# Swapping residues in a nanobody against a bacterial peptidase A2 domain-containing protein

The target is a bacterial peptidase A2 domain-containing protein.

Target sequence: MTTFRQQVEVGPRDGSRYQPVIALVDTASTYAMMPSPMLSMLGIDPYWTGVLEGSDGRSEERSLAEIRLKIGDAERTVVCAFGLPDSQPVLGSHTLQAFGLRVVPGTSALAPEPSFCLNRPP

Starting nanobody, numbered sequentially rather than by an antibody scheme: QGQLVESGGGLVQPGGSLRLSCADAGDTSGILSMAWYRQAPGKERELVARIFSLGLPYYADFVKGRFTISRDNAKSTLYLQMNSLKPEDTAMYYCARQSISDGGELYWGQGTRVTVSA

Co-folded model of the target and the binder:
């Protein structure tokens, strides 16, 4: 699985301002994650706490909020975890789905995902 | 590819002030943030202050209220105004740049030494 860097912009939900960021695209992560100081300086406060599983299999609590995210010409409000002050910004699989994007296999590229499901009968 | 050159360090008494400067001779397009870090002997390098491209500052808990980070875009220079200096502020101070052209990684200067002693 190839991870790669993607330029994005991060702002509060109202889209009033944006901080440019280079984030790692990592589909092993569920949610986006951004350094806490950057989120706090943008006026983004924690909204709830999630229990998330780290790479070592241990559960940990993380503060979560909704952020406005720009990728190219598209904007979406997505879930974002508060990371350590010098942590690598990350885009997760749920983030990509919110934008209708997928990682093109074997590449460092994002492409439109053509096949999201609607109402599936049992 | 550009160099970061720190200056303004020196010997100062407790309670004194210093202003550190960091000249950025490189391509300044695509700046994401700039920062000051410090490293005391035998300790790990730690963040002191960061200024994001929006101009918003962040300060580590230990320096809040005493130091002010700022950037003069016309001169491509980052500053750290350090007031009320304490002996525990003694360290090598490093300027760091984070930019799109560096792939979002930190690019470091050579450092300037600050010594606070009676």
């Amino acid at each position: 699985m190839t991870t790669f860097r993607q330029q994005v912009e991060v702002g509060p939900r109202d889209g009033s301002r944006y901080q440019p960021v280079i984030a790692l695209v990592d589909t092993a992560s569920t949610y986006a994650m951004m350094p806490s100081p950057m989120l706090s300086m943008l006026g983004i406060d924690p909204y709830w706490t999630g229990v998330l599983e780290g790479s070592d299999g241990r559960s940990e609590e993380r503060s979560l909020a909704e952020i406005r995210l720009k990728i190219g010409d598209a904007e979406r409000t997505v879930v974002c975890a508060f990371g350590l002050p010098d942590s690598q910004p990350v885009l997760g699989s749920h983030t990509l789905q919110a934008f209708g994007l997928r990682v093109v296999p074997g590449t460092s590229a994002l492409a439109p995902e053509p096949s999201f499901c609607l109402n599936r009968p049992p | 590819q550009g160099q970061l050159v720190e200056s303004g360090g020196g010997l100062v008494q407790p309670g004194g002030s210093l202003r550190l400067s960091c000249a950025d001779a490189g391509d300044t397009s695509g700046i994401l943030s700039m920062a000051w870090y410090r490293q005391a002997p035998g300790k790990e390098r730690e963040l002191v202050a960061r200024i994001f491209s929006l101009g918003l500052p962040y300060y580590a808990d230990f320096v809040k209220g005493r130091f002010t980070i700022s950037r003069d875009n016309a001169k491509s220079t980052l500053y750290l105004q350090m007031n009320s200096l304490k002996p525990e502020d003694t360290a090598m101070y490093y300027c760091a740049r984070q930019s799109i052209s560096d792939g979002g990684e930190l690019y470091w200067g050579q450092g300037t030494r600050v010594t606070v002693s009676a």

Every structure and effect on binding described here comes from computation, not experiment.

1. Problem: With the starting nanobody as the reference, what does Y58T do by trading an aromatic ring in CDR2 for a small polar side chain? Solution: The mutant is predicted to bind worse, so Y58 stays. Neither version can be placed reliably on the target, which leaves no contacts to explain the difference.

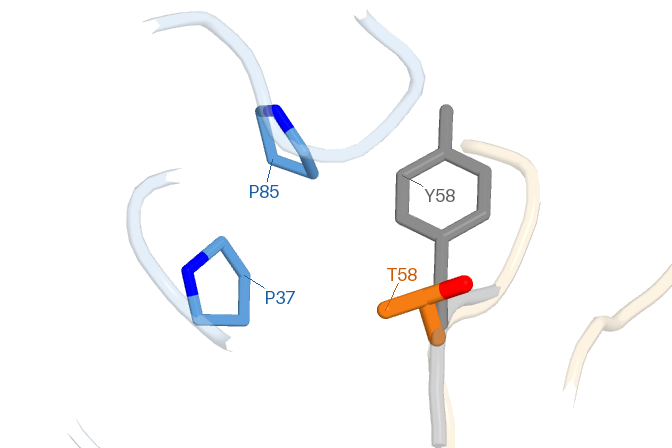
Y58T near target P37 and P85, with the old binder laid onto the new pose, the old side chain gray, the new one orange and target residues blue. In every panel, a dashed line is a polar contact in that particular model; the text counts only contacts that most of the models share.

2. Problem: How does S53I, which puts a branched hydrophobic residue in place of a CDR2 serine, compare with the reference? Solution: It ranks worse, and S53 is kept. The binding arrangement is uncertain both before and after the swap, so a preference for something small or polar here is only a guess.

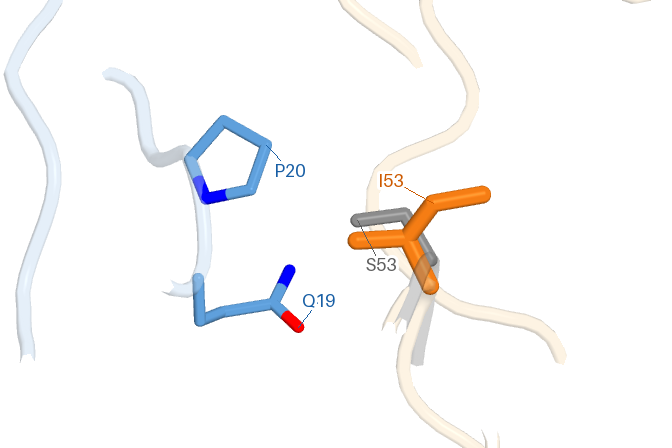
The S53I swap, shown with target Q19 and P20.

3. Problem: What happens when F52Y adds a hydroxyl to an aromatic ring in CDR2? Solution: Predicted affinity is higher, and this mutant becomes the reference. The nanobody, previously hard to place, now settles into a defined position. Y52 rests against target Q19, M38 and M41 and hydrogen bonds to the backbone of M38. Tyrosine plausibly suits this patch because its ring can lie against the methionines while its tip meets polar groups.

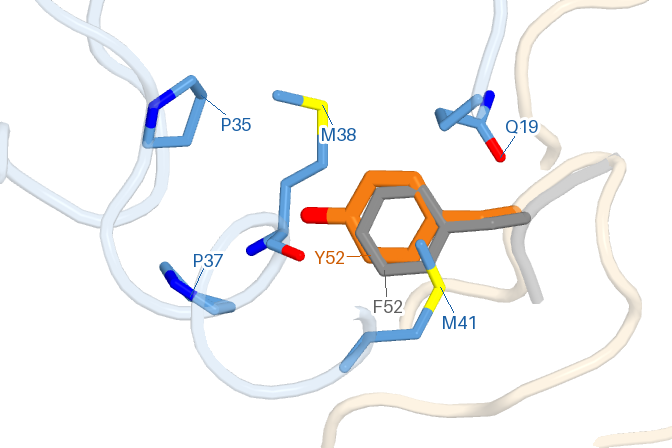
F52Y among target Q19, P35, P37, M38 and M41.

4. Problem: What is the effect of I100R, which brings a long, positively charged side chain into CDR3? Solution: The mutant ranks far worse and is dropped. I100 lies against target Q7 in the reference, whereas the arginine version has no dependable placement. Both the added length and the cost of partly burying a charge against a target strand could contribute.

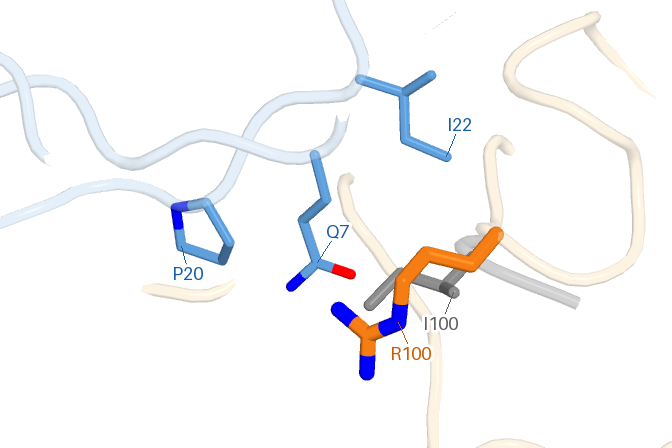
I100R beside target Q7, P20 and I22.

5. Problem: How does the nanobody respond when Y58W enlarges a CDR2 ring? Solution: Predicted affinity is about the same, so the reference keeps Y58. Tyrosine and tryptophan both contact target P37 and P85. Aromatic faces often pair well with proline rings, and either residue seems able to provide that surface here.

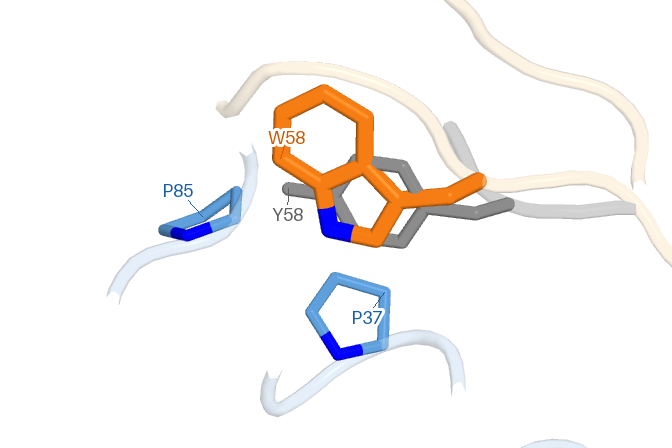
Y58W with the target prolines P37 and P85.

6. Problem: What follows from L54R, a swap from hydrophobic to charged in CDR2? Solution: This mutant is predicted to bind far worse, and L54 remains. The leucine nestles against target Y18 and Q19, with a backbone hydrogen bond to Q19. With arginine, the complex is no longer well defined. Arginine could in principle make the same backbone bond, so the trouble probably lies in its side chain's shape or charge.

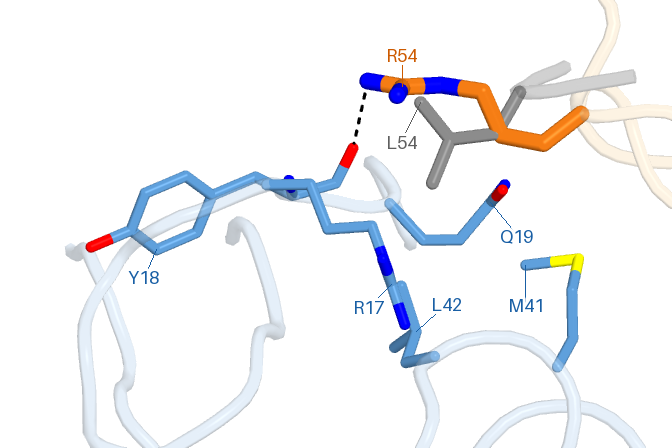
L54R alongside target R17, Y18, Q19, M41 and L42.

7. Problem: Where does L56G, which removes a CDR2 side chain altogether, rank? Solution: It ranks better, making F52Y+L56G the reference. L56 leans on target M41, while glycine only grazes it, but binder L54 now reaches that methionine. Glycine may give the loop the room or flexibility to seat L54 more fully. Binder Y52 also loses its hydrogen bond to the target M38 backbone, which suggests that this bond is not essential.

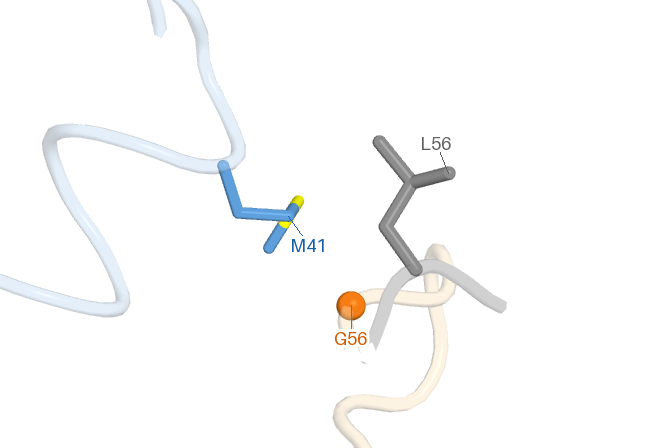
The L56G swap next to target M41.

8. Problem: What does L32W do by placing a large aromatic side chain in CDR1? Solution: Predicted affinity is far lower, and the swap is not kept. L32 makes a backbone hydrogen bond to target Q19 and fits against target P20 and I22. The tryptophan mutant cannot be positioned with any certainty, perhaps because its rings are too bulky to let CDR1 lie close to this strand.

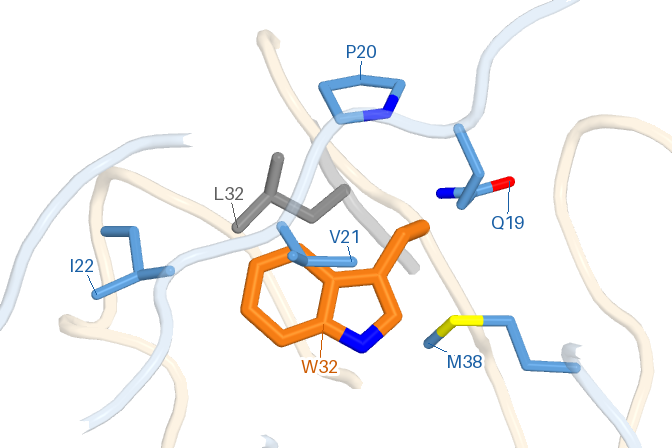
L32W with target Q19, P20, V21 and I22.

9. Problem: How does I100L fare, given that it changes the branching of a CDR3 side chain but not its size? Solution: It ranks worse, so I100 stays. Leucine keeps the contact with target Q7 and adds target I22, while binder G103 gains a backbone hydrogen bond to target R5. These gains do not explain the result, and they show that extra contacts need not mean higher predicted affinity.

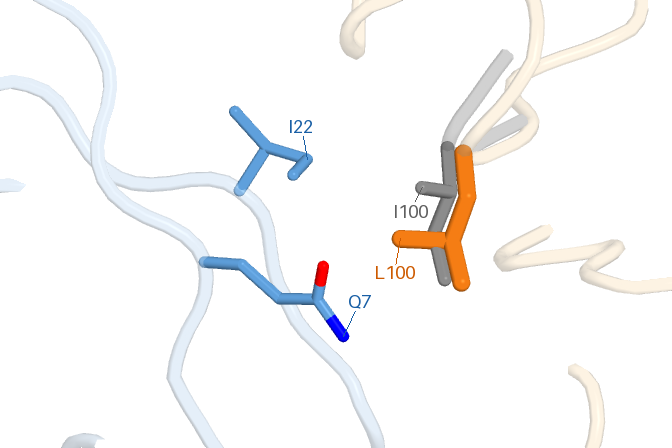
I100L near target Q7 and I22.

10. Problem: What comes of G56N, which gives this CDR2 position a small polar side chain? Solution: The mutant is predicted to bind worse, and the reference retains G56. Asparagine, like glycine, only brushes target M41. Elsewhere, target R5 gains a backbone hydrogen bond with binder G103 and a contact with binder E105, so the contacts offer no clear cause. Since glycine outranks both leucine and asparagine, loop shape may be what matters here.

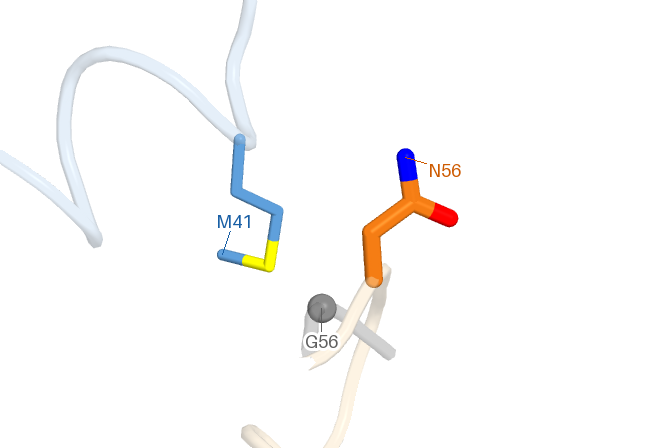
The G56N swap, drawn with target M41.

11. Problem: What happens when Y52S keeps a hydroxyl in CDR2 but takes away the ring? Solution: The mutant ranks far worse, leaving Y52 in place. Tyrosine covers target Q19, M38 and M41, whereas the serine version finds no convincing arrangement on the target. Serine is probably too short to span the strand and helix that carry those residues. Taken with F52Y, this suggests that the position benefits from ring and hydroxyl together.

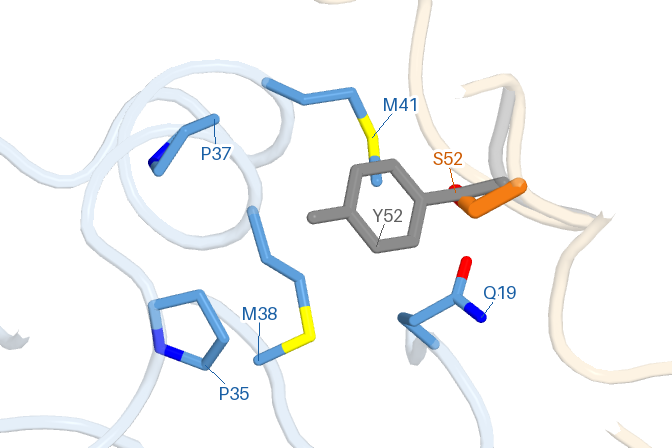
Y52S, with the mutant laid onto the earlier design's pose, among target Q19, P35, P37, M38 and M41.

12. Problem: How does L32I fare, moving the branch of a CDR1 side chain closer to the backbone? Solution: It is predicted to bind better, and the reference becomes F52Y+L56G+L32I. Both residues make a backbone hydrogen bond to target Q19 and touch target P20 and I22, so the contacts alone do not account for the gain. Isoleucine may fit that surface more closely or favor an extended backbone beside the strand.

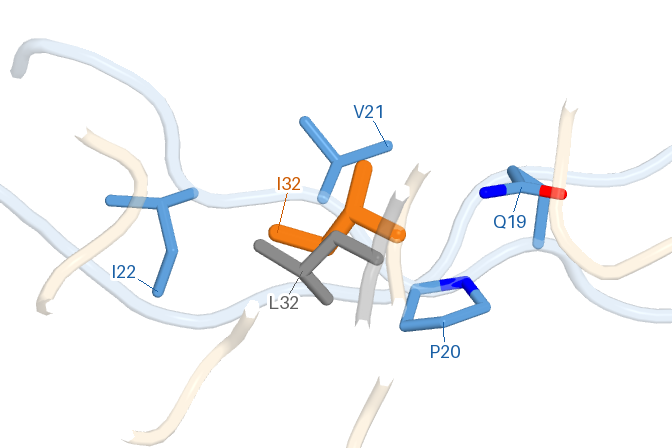
L32I beside target Q19, P20, V21 and I22.

13. Problem: What is the effect of P57A, which lifts proline's constraint on the CDR2 backbone? Solution: The ranking is essentially unchanged, and P57 is retained. Neither residue makes lasting contact with the target, consistent with a position that contributes little directly. Binder Y37, in the framework, stops resting against target D86, at no evident net cost.

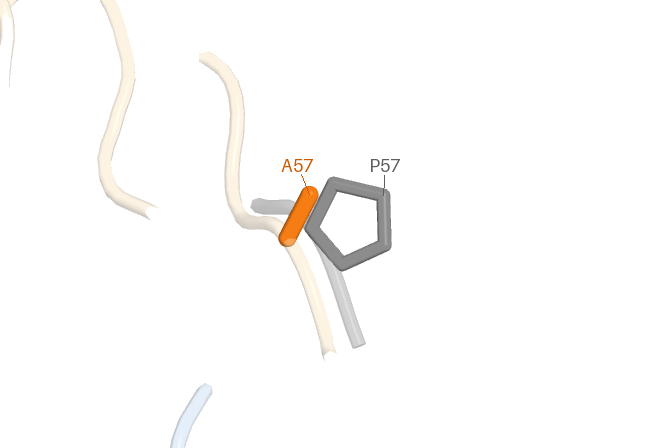
The P57A swap, with no target residue close enough to be drawn.

14. Problem: Where does I32T rank, keeping the branch near the CDR1 backbone but making the side chain smaller and polar? Solution: It ranks worse, so I32 stays. Threonine preserves the backbone hydrogen bond to target Q19 and the contact with P20, but no longer reaches I22. Binder Y52 also loses touch with target P37. Branching alone appears insufficient without the hydrophobic reach of isoleucine.

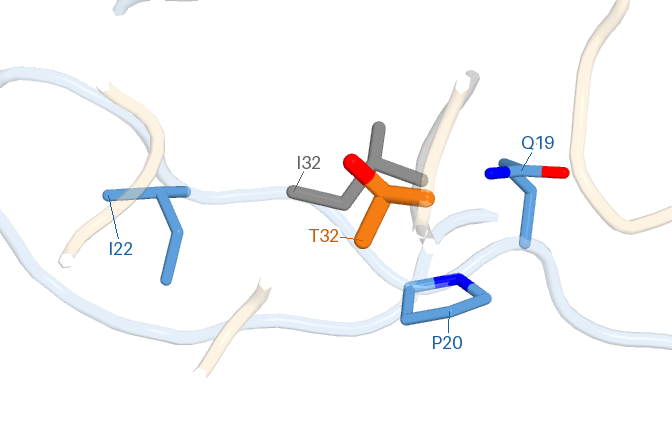
I32T alongside target Q19, P20 and I22.

15. Problem: What does L54G do by stripping another side chain from CDR2? Solution: Predicted affinity is far lower, and L54 is kept. In the reference, this leucine contacts target R17, Y18, Q19 and M41 and makes a backbone hydrogen bond to Q19. With glycine, the nanobody's placement becomes unreliable. Arginine has a similar effect, so the site seems to need a hydrophobic side chain that fills it.

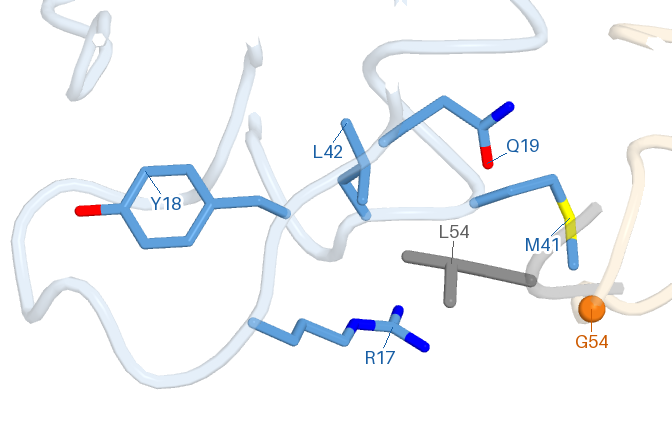
L54G among target R17, Y18, Q19, M41 and L42.

16. Problem: How does S53L, a swap to a larger, nonpolar residue in CDR2, compare with the reference? Solution: The mutant is predicted to bind far worse, and S53 remains. Serine hydrogen bonds to target Q19, while leucine makes a backbone hydrogen bond to that residue and presses against target P20. Losing the hydroxyl or crowding the strand may outweigh the added contact, and either reading fits the lower rank of S53I.

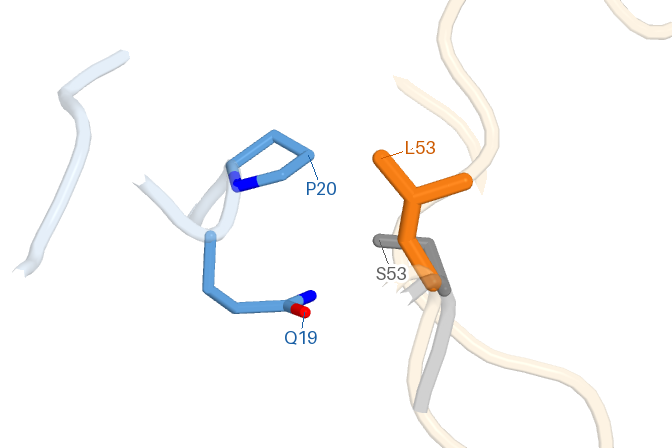
S53L next to target Q19 and P20.

The best design in the series is F52Y+L56G+L32I, which ranks far better than the starting nanobody. Its interface is predicted with moderate confidence.

Final sequence: QGQLVESGGGLVQPGGSLRLSCADAGDTSGIISMAWYRQAPGKERELVARIYSLGGPYYADFVKGRFTISRDNAKSTLYLQMNSLKPEDTAMYYCARQSISDGGELYWGQGTRVTVSA

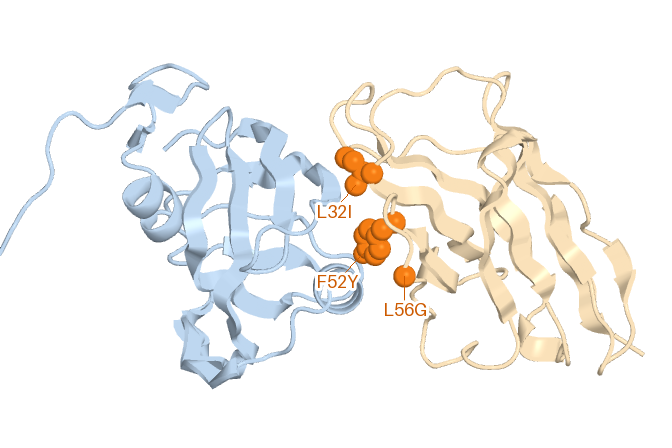
The whole final complex, with the target pale blue, the binder pale orange and the side chains that differ from the start as orange spheres.

Against this target, the predictions favor a binder that grips the strand around target Q19, P20 and I22 together with the helix bearing P37, M38 and M41. CDR2 carries much of that interface. It does best with tyrosine at 52 to span strand and helix, a small hydrogen-bonding serine at 53, and a hydrophobic leucine at 54. Glycine is preferred at 56, possibly because it helps binder L54 reach target M41. At 58, either tyrosine or tryptophan serves against target P37 and P85, while 57 accepts proline or alanine.

Outside CDR2, isoleucine is favored at binder 32, against target P20 and I22, and at binder 100, against target Q7 and I22. Even the closely related leucine ranks worse at both. The final model also surrounds target D86 with binder Y37, L47 and a salt-bridging R50, and pairs binder E105 with target R5 in another salt bridge, although no swap tests those positions.

The predictions argue most strongly against arginine at binder 54 or 100, tryptophan at 32, leucine at 53, and cutting back the side chains at 52 or 54. They favor matching each side chain's size and shape to its site over simply adding contacts.